Edits to a helical minibinder against SoxR

The starting design is a 75-residue minibinder with two helices, and it has no reliably modelled position on its target, the redox-sensitive transcriptional activator SoxR. All structures here are computed, and each effect on binding is judged from a model's assessment of the interface, with nothing measured.

Target sequence: MLSVGEVASRAGIAVSAVHFYEKKGLISSTRNQGNQRRFARDVLRRIAVIKVAQQVGLSLEEIKDALKTLPQDKAPTSTQWEAISSIWRESYSRRSKT

Starting design: EEEEEEEEEEEEEEDEAIRAALQVANGIQEDFEERLKYLVTNGASIRAINRFLREYRFYMFQILEYILSILAKAQ

The two are predicted to dock like this:
Amino acid sequence: MLSVGEVASRAGIAVSAVHFYEKKGLISSTRNQGNQRRFARDVLRRIAVIKVAQQVGLSLEEIKDALKTLPQDKAPTSTQWEAISSIWRESYSRRSKT
Amino acid sequence: EEEEEEEEEEEEEEDEAIRAALQVANGIQEDFEERLKYLVTNGASIRAINRFLREYRFYMFQILEYILSILAKAQ
Repeated sequence: MLSVGEVASRAGIAVSAVHFYEKKGLISSTRNQGNQRRFARDVLRRIAVIKVAQQVGLSLEEIKDALKTLPQDKAPTSTQWEAISSIWRESYSRRSKT
Repeated sequence: EEEEEEEEEEEEEEDEAIRAALQVANGIQEDFEERLKYLVTNGASIRAINRFLREYRFYMFQILEYILSILAKAQ
């Protein structure tokens, strides 16, 4: 389990960006007995994916919708990631058509 | 003592893949910006710029899929 600061440091983003992603529903946390936010290790994978998808030009809404298809409590499989890639490829193709 | 150290050690394998993904994403963004600036500065037509944008975004998307496959390789 990771603190907000550990997530930010490891992902190479500001703490405010971690809070932003959480508020947008792209990542989630739990609270420990001290009422501190704790993040699963998989959140780092999610953040890396979010950063790259944003750079490709996907909206946060598109990214959020895709991430909803993944299990919250275990690492996604390559098949699950490929399904997301297919969804995003379709969205990208529509944008390039206009 | 070093409670965060144990979490960091568990992250070591994930950190490697995440670091590689972030490094690729940042490098691509810088390369994209340089190539686009070069085209604009050299007076490339709008048609040429649009073709570059389409091809580069497709290339970036292939890299995204590669990154996803790397991140999905959890043992």

The first design carries Ala17→Glu, in the binder's first helix, and predicted affinity is essentially unchanged. The added carboxylate finds no lasting partner on SoxR, and the starting design remains the running best.

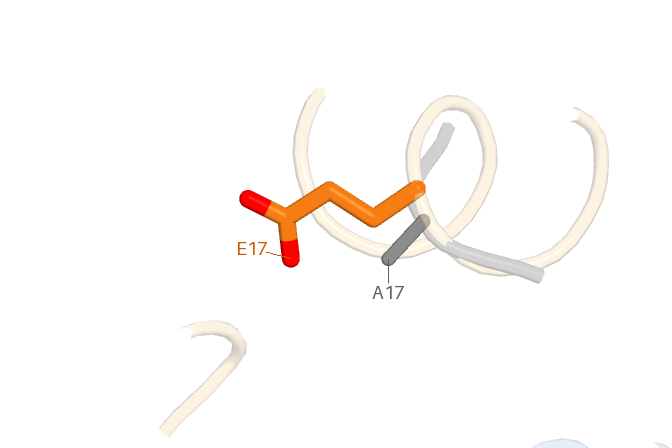
Ala17→Glu, with no target residue near enough to draw; close-ups show the old side chain in gray, the new one in orange and target residues in blue. Here and below, any dashes link polar atoms that lie close in one sampled model; the discussion ignores those that don't recur across predictions.

Ala74→Leu, in the binder's C-terminal tail, leaves predicted affinity about level. The binder's placement is uncertain with either side chain, so no contact can be assigned, and the edit is set aside.

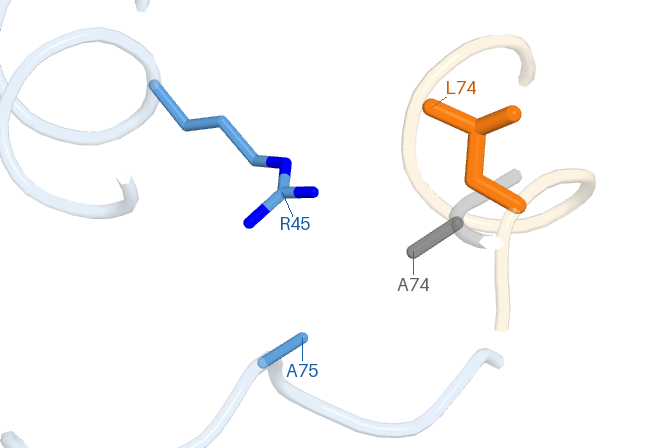
Ala74→Leu with target Arg45 and Ala75.

With Glu65→Met, in the second helix, the binder is predicted to bind far more tightly. It now takes a defined position, with Met65 against target Arg89. Glutamate might seem the natural partner for arginine, but methionine can lie along the nonpolar part of that side chain and avoids the cost of burying a charge, which may explain the gain. This design becomes the running best.

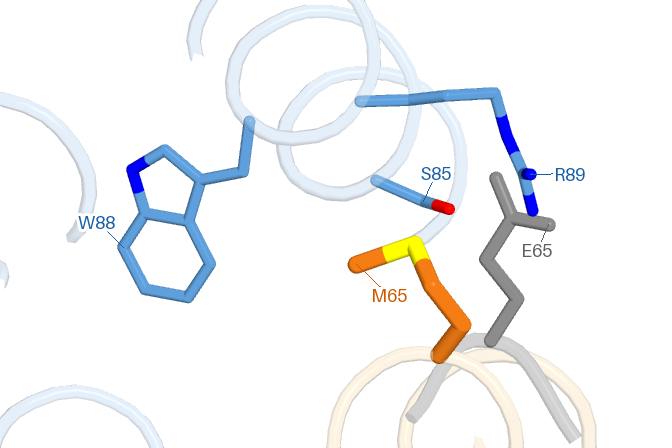
Glu65→Met with target Ser85, Trp88 and Arg89.

Leu64→Tyr makes predicted affinity fall sharply. Binder Leu64 sits in the second helix among target Val52, Ala53, Val56 and Trp88, and with tyrosine the model can no longer place the binder reliably. This nonpolar hollow probably has too little room for a rigid ring and no good partner for its hydroxyl. Leu64 stays.

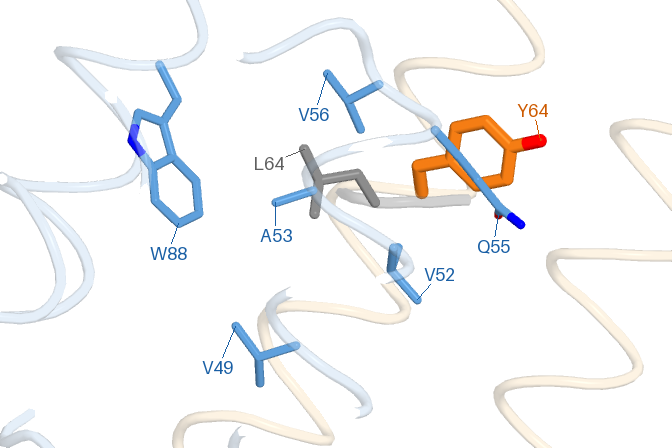
Leu64→Tyr with target Val49, Val52, Ala53, Gln55, Val56 and Trp88.

The design with Thr41→Ser, in the first helix, is predicted to bind more tightly. Neither side chain keeps in touch with SoxR. Elsewhere, binder Leu22 gains contact with target Ala11, while hydrogen bonds are lost from binder Gln29 to target Gln55 and from binder Gln75 to the backbone of target Pro76. These shifts do not clearly explain the gain. Ser41 joins Met65 in the running best.

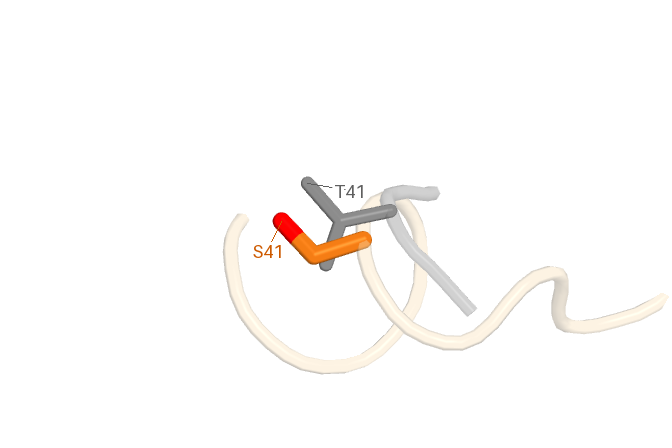
Thr41→Ser, with no target residue within drawing distance.

After Phe61→Ile, the binder is predicted to bind much more weakly. From the second helix, its phenylalanine ring spans target Val56, Arg89 and Tyr92, and the isoleucine design has no dependable placement. Isoleucine is also nonpolar, but it is shorter and branched, and probably cannot supply the broad, flat face that suits neighbouring arginine and tyrosine side chains. Phe61 is retained.

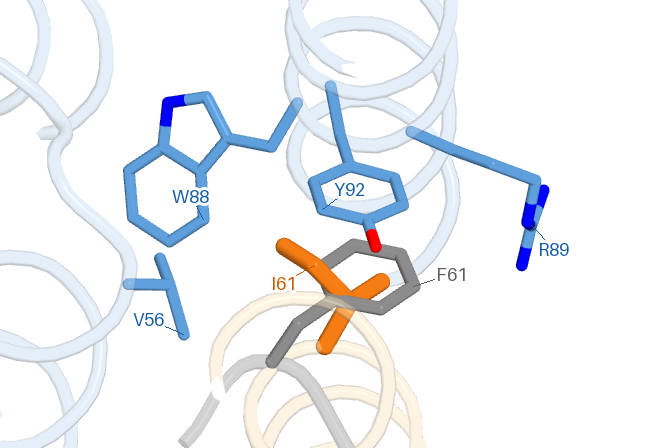
Phe61→Ile with target Val56, Trp88, Arg89 and Tyr92.

For Arg57→His/Ile63→Tyr, both in the second helix, predicted affinity drops steeply. His57 still meets target Val56 and Tyr63 still meets target Val52, but binder Tyr56 loses its hydrogen bond to target Gln55, and binder Leu64 parts from target Val49. The first helix gains contacts, including salt bridges from Glu11 to target Arg41 and from Asp15 to target Arg10. The rings may disturb the seating of the second helix, though neither edit can be singled out. Both are discarded.

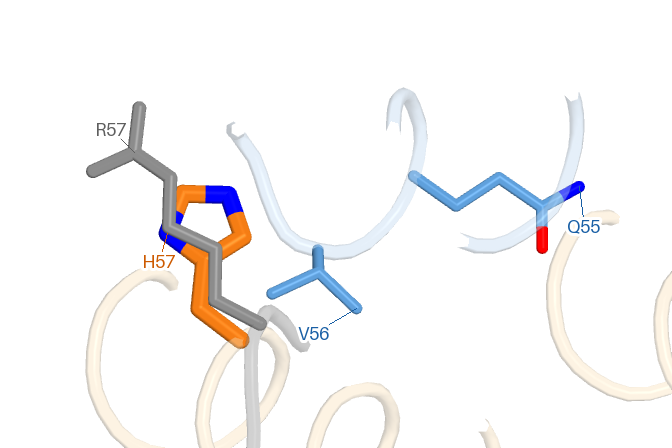
Arg57→His with target Gln55 and Val56.

Arg57→Leu, made alone, brings a large fall in predicted affinity. Binder Arg57 lies against target Val56, and with leucine the binder's position becomes uncertain. A nonpolar side chain would seem to suit valine, so this contact does not account for the result. Arginine may fit because its long stem can cover the valine while its charged tip stays in water, a combination that neither leucine nor histidine offers. The running best keeps Arg57.

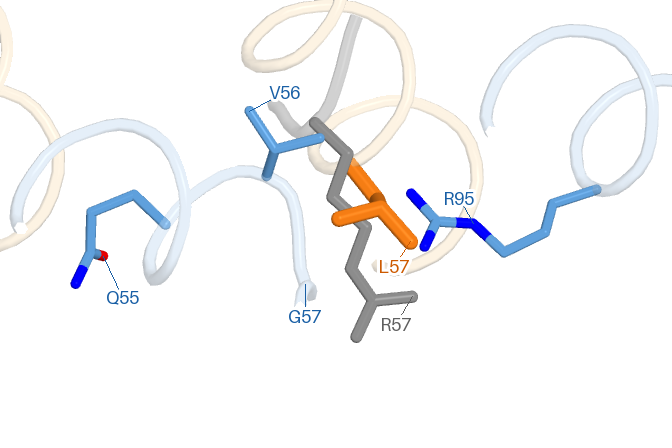
Arg57→Leu, laid onto the earlier design's pose, with target Gln55, Val56, Gly57 and Arg95.

Glu13→Arg/Ala74→Leu raises predicted affinity. Position 13, in the first helix, has no lasting target contact before or after. In the tail, Leu74 reaches target Glu82, where alanine had no regular partner. Binder Ala72 gives up a backbone hydrogen bond to target Ser78 and gains contact with target Trp81, and binder Lys73 settles against Ser78. Leucine may help seat the tail, while Arg13 may ease repulsion within the very acidic first helix. Ala74→Leu made no clear difference in the poorly placed starting design, and neither edit is isolated in this background, so the credit cannot be divided. Both enter the running best.

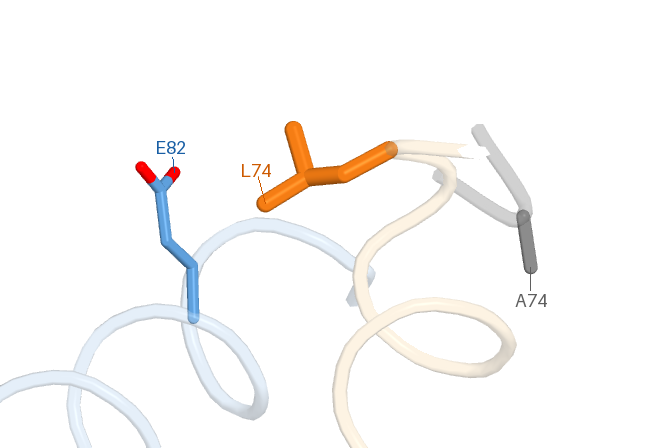
Ala74→Leu with target Glu82, the old binder laid onto the new pose.

With Leu36→Ile/Met60→Ala, the binder is predicted to bind far more weakly. Position 36, in the first helix, stays clear of SoxR with either side chain. In the second helix, Met60 covers target Gln55 and Val56, whereas alanine reaches only Val56. Binder Ile63 also leaves target Val52, and binder Asp15 switches its salt bridge from target Arg45 to Arg41. The lost packing at position 60 is a plausible cause, but this pair cannot establish it. Neither edit is kept.

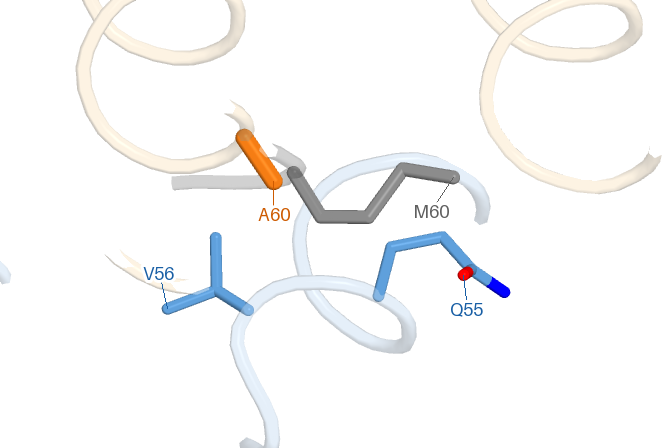
Met60→Ala with target Gln55 and Val56.

Asn26→Asp, in the first helix, has little effect on predicted affinity. Asparagine's hydrogen bond to target Lys51 becomes a salt bridge, and aspartate adds a hydrogen bond to target Gln55. Binder Phe61 and Ile67 gain contacts with target Trp88 and Val52 respectively, while binder Leu22 loses target Lys51 and binder Leu64 loses target Val49. These changes may cancel, and a salt bridge often gains little once the cost of shedding water is paid. Asn26 remains.

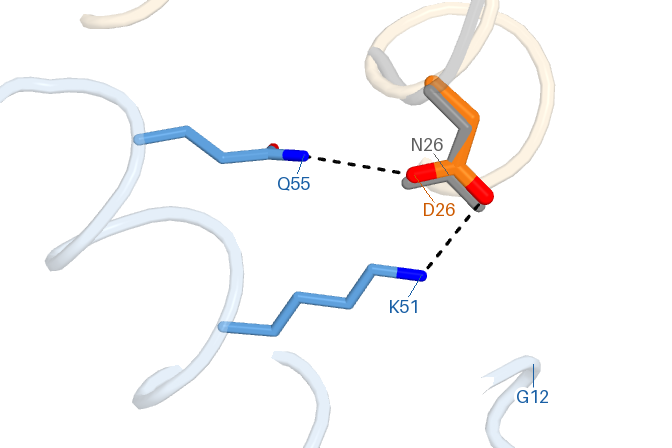
Asn26→Asp with target Gly12, Lys51 and Gln55.

Predicted affinity holds steady with Gln29→Glu. Both side chains rest against target Gln55 from the first helix, and their similar shape probably matters more here than their charge. Binder Asp15 adds a salt bridge to target Arg41 with no evident benefit. The running best is unchanged.

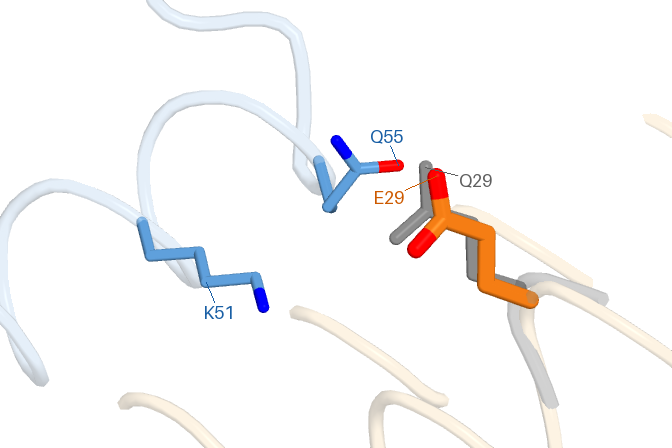
Gln29→Glu with target Lys51 and Gln55.

Met60→Ala by itself lowers predicted affinity greatly. Alanine loses target Gln55 and only grazes Val56, and binder Gln29 and Arg57 lose their respective contacts with those two residues. Binder Asp15 leaves target Arg45, and new salt bridges from binder Glu14 to target Arg41 and from Asp15 to target Arg10 do not compensate. This edit is therefore enough to produce a loss like that of the earlier pair, probably because methionine fills space that keeps its neighbours seated. Met60 stays.

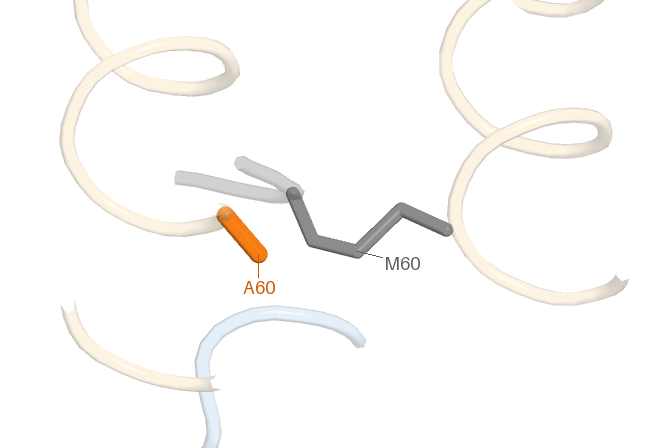
Met60→Ala, the old binder laid onto the new pose, with no target residue close enough to draw.

The design with Met60→Tyr/Met65→Arg is predicted to bind much more weakly. One methionine had covered target Gln55 and Val56 and the other target Arg89, and without them the model finds no reliable arrangement. Tyrosine may be too rigid for position 60, and Arg65 would put a positive charge beside Arg89. Either could be responsible, and both are dropped.

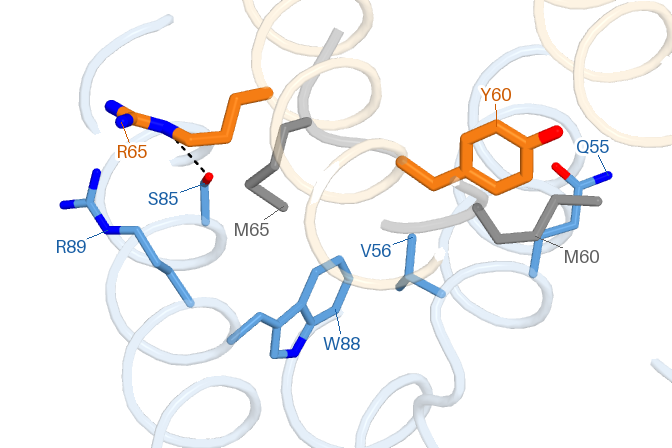
Met60→Tyr/Met65→Arg with target Gln55, Val56, Ser85, Trp88 and Arg89.

Leu71→Phe, near the end of the second helix, causes a steep fall in predicted affinity. The ring keeps leucine's contacts with target Arg45 and Trp81 and adds target Val49. However, binder Asp15 loses its salt bridge to Arg45, binder Ala72 leaves Trp81, and binder Lys73 leaves target Ser78, although Ala72 regains its backbone hydrogen bond to that serine. The extra bulk appears to displace its neighbours, so Leu71 is retained.

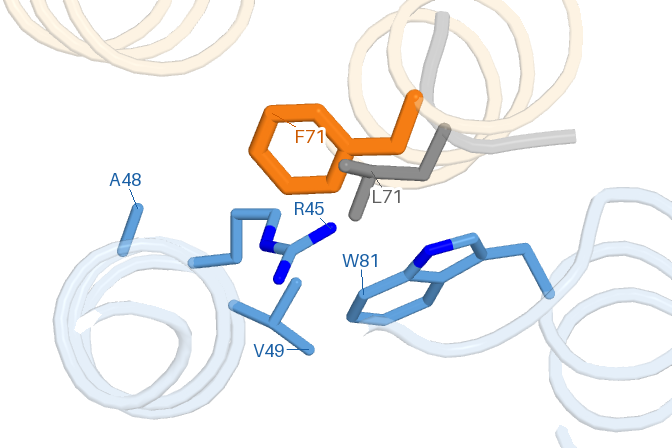
Leu71→Phe with target Arg45, Ala48, Val49 and Trp81.

With Arg54→Asn, in the second helix, predicted affinity is about the same. Neither side chain has a lasting partner on SoxR, which probably explains the tolerance. The edit is not carried forward.

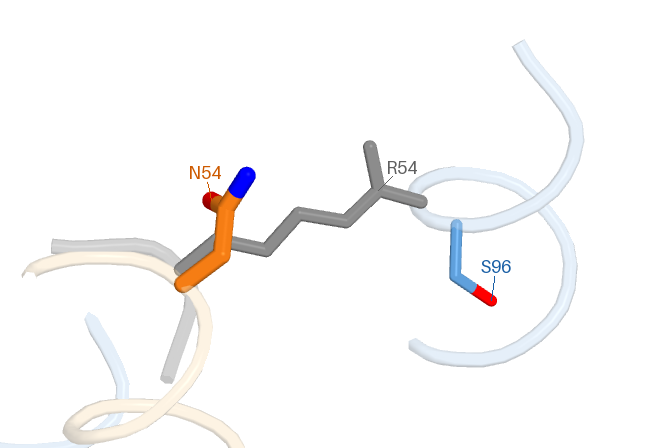
Arg54→Asn with target Ser96.

The best design overall is Glu13→Arg/Thr41→Ser/Glu65→Met/Ala74→Leu. It has a confidently modelled interface and is predicted to bind far more tightly than the starting design.

Final design: EEEEEEEEEEEEREDEAIRAALQVANGIQEDFEERLKYLVSNGASIRAINRFLREYRFYMFQILMYILSILAKLQ

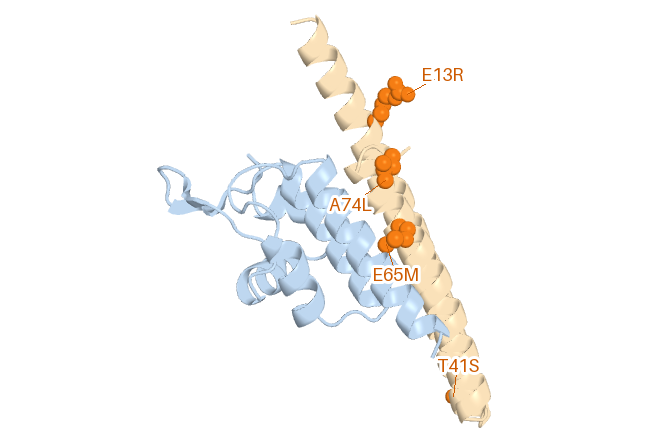
The whole final complex, with the target in pale blue, the binder in pale orange and side chains that differ from the start as orange spheres.

The predictions favor a binder that lays a closely fitted, largely nonpolar helix face across SoxR's Val49, Val52, Ala53, Val56, Trp81 and Trp88. On the binder, they favor leucine at 64 in the central hollow, phenylalanine at 61 against target Arg89 and Tyr92, methionine at 60 over target Gln55 and Val56, and an uncharged methionine at 65 along Arg89. Arginine at 57 and leucine at 71 hold the two ends of this face. Binder Leu68 also lies in the core, against target Val49, Trp81, Ser85 and Trp88, though it is untested, and the tail rests on target Ser78 and Glu82.

At the polar rim, binder Glu14 and Asp15 pair with target Arg45, binder Asn26 with target Lys51, and binder Tyr56 with target Gln55. Adding negative charge at 26 or 29 is tolerated but brings no predicted gain. The predictions disfavor aromatic rings at 64 or 71, isoleucine or alanine in place of the longer side chains at 61 and 60 respectively, leucine at 57 and glutamate at 65. Extra salt bridges at the rim do not appear to make up for a disturbed core.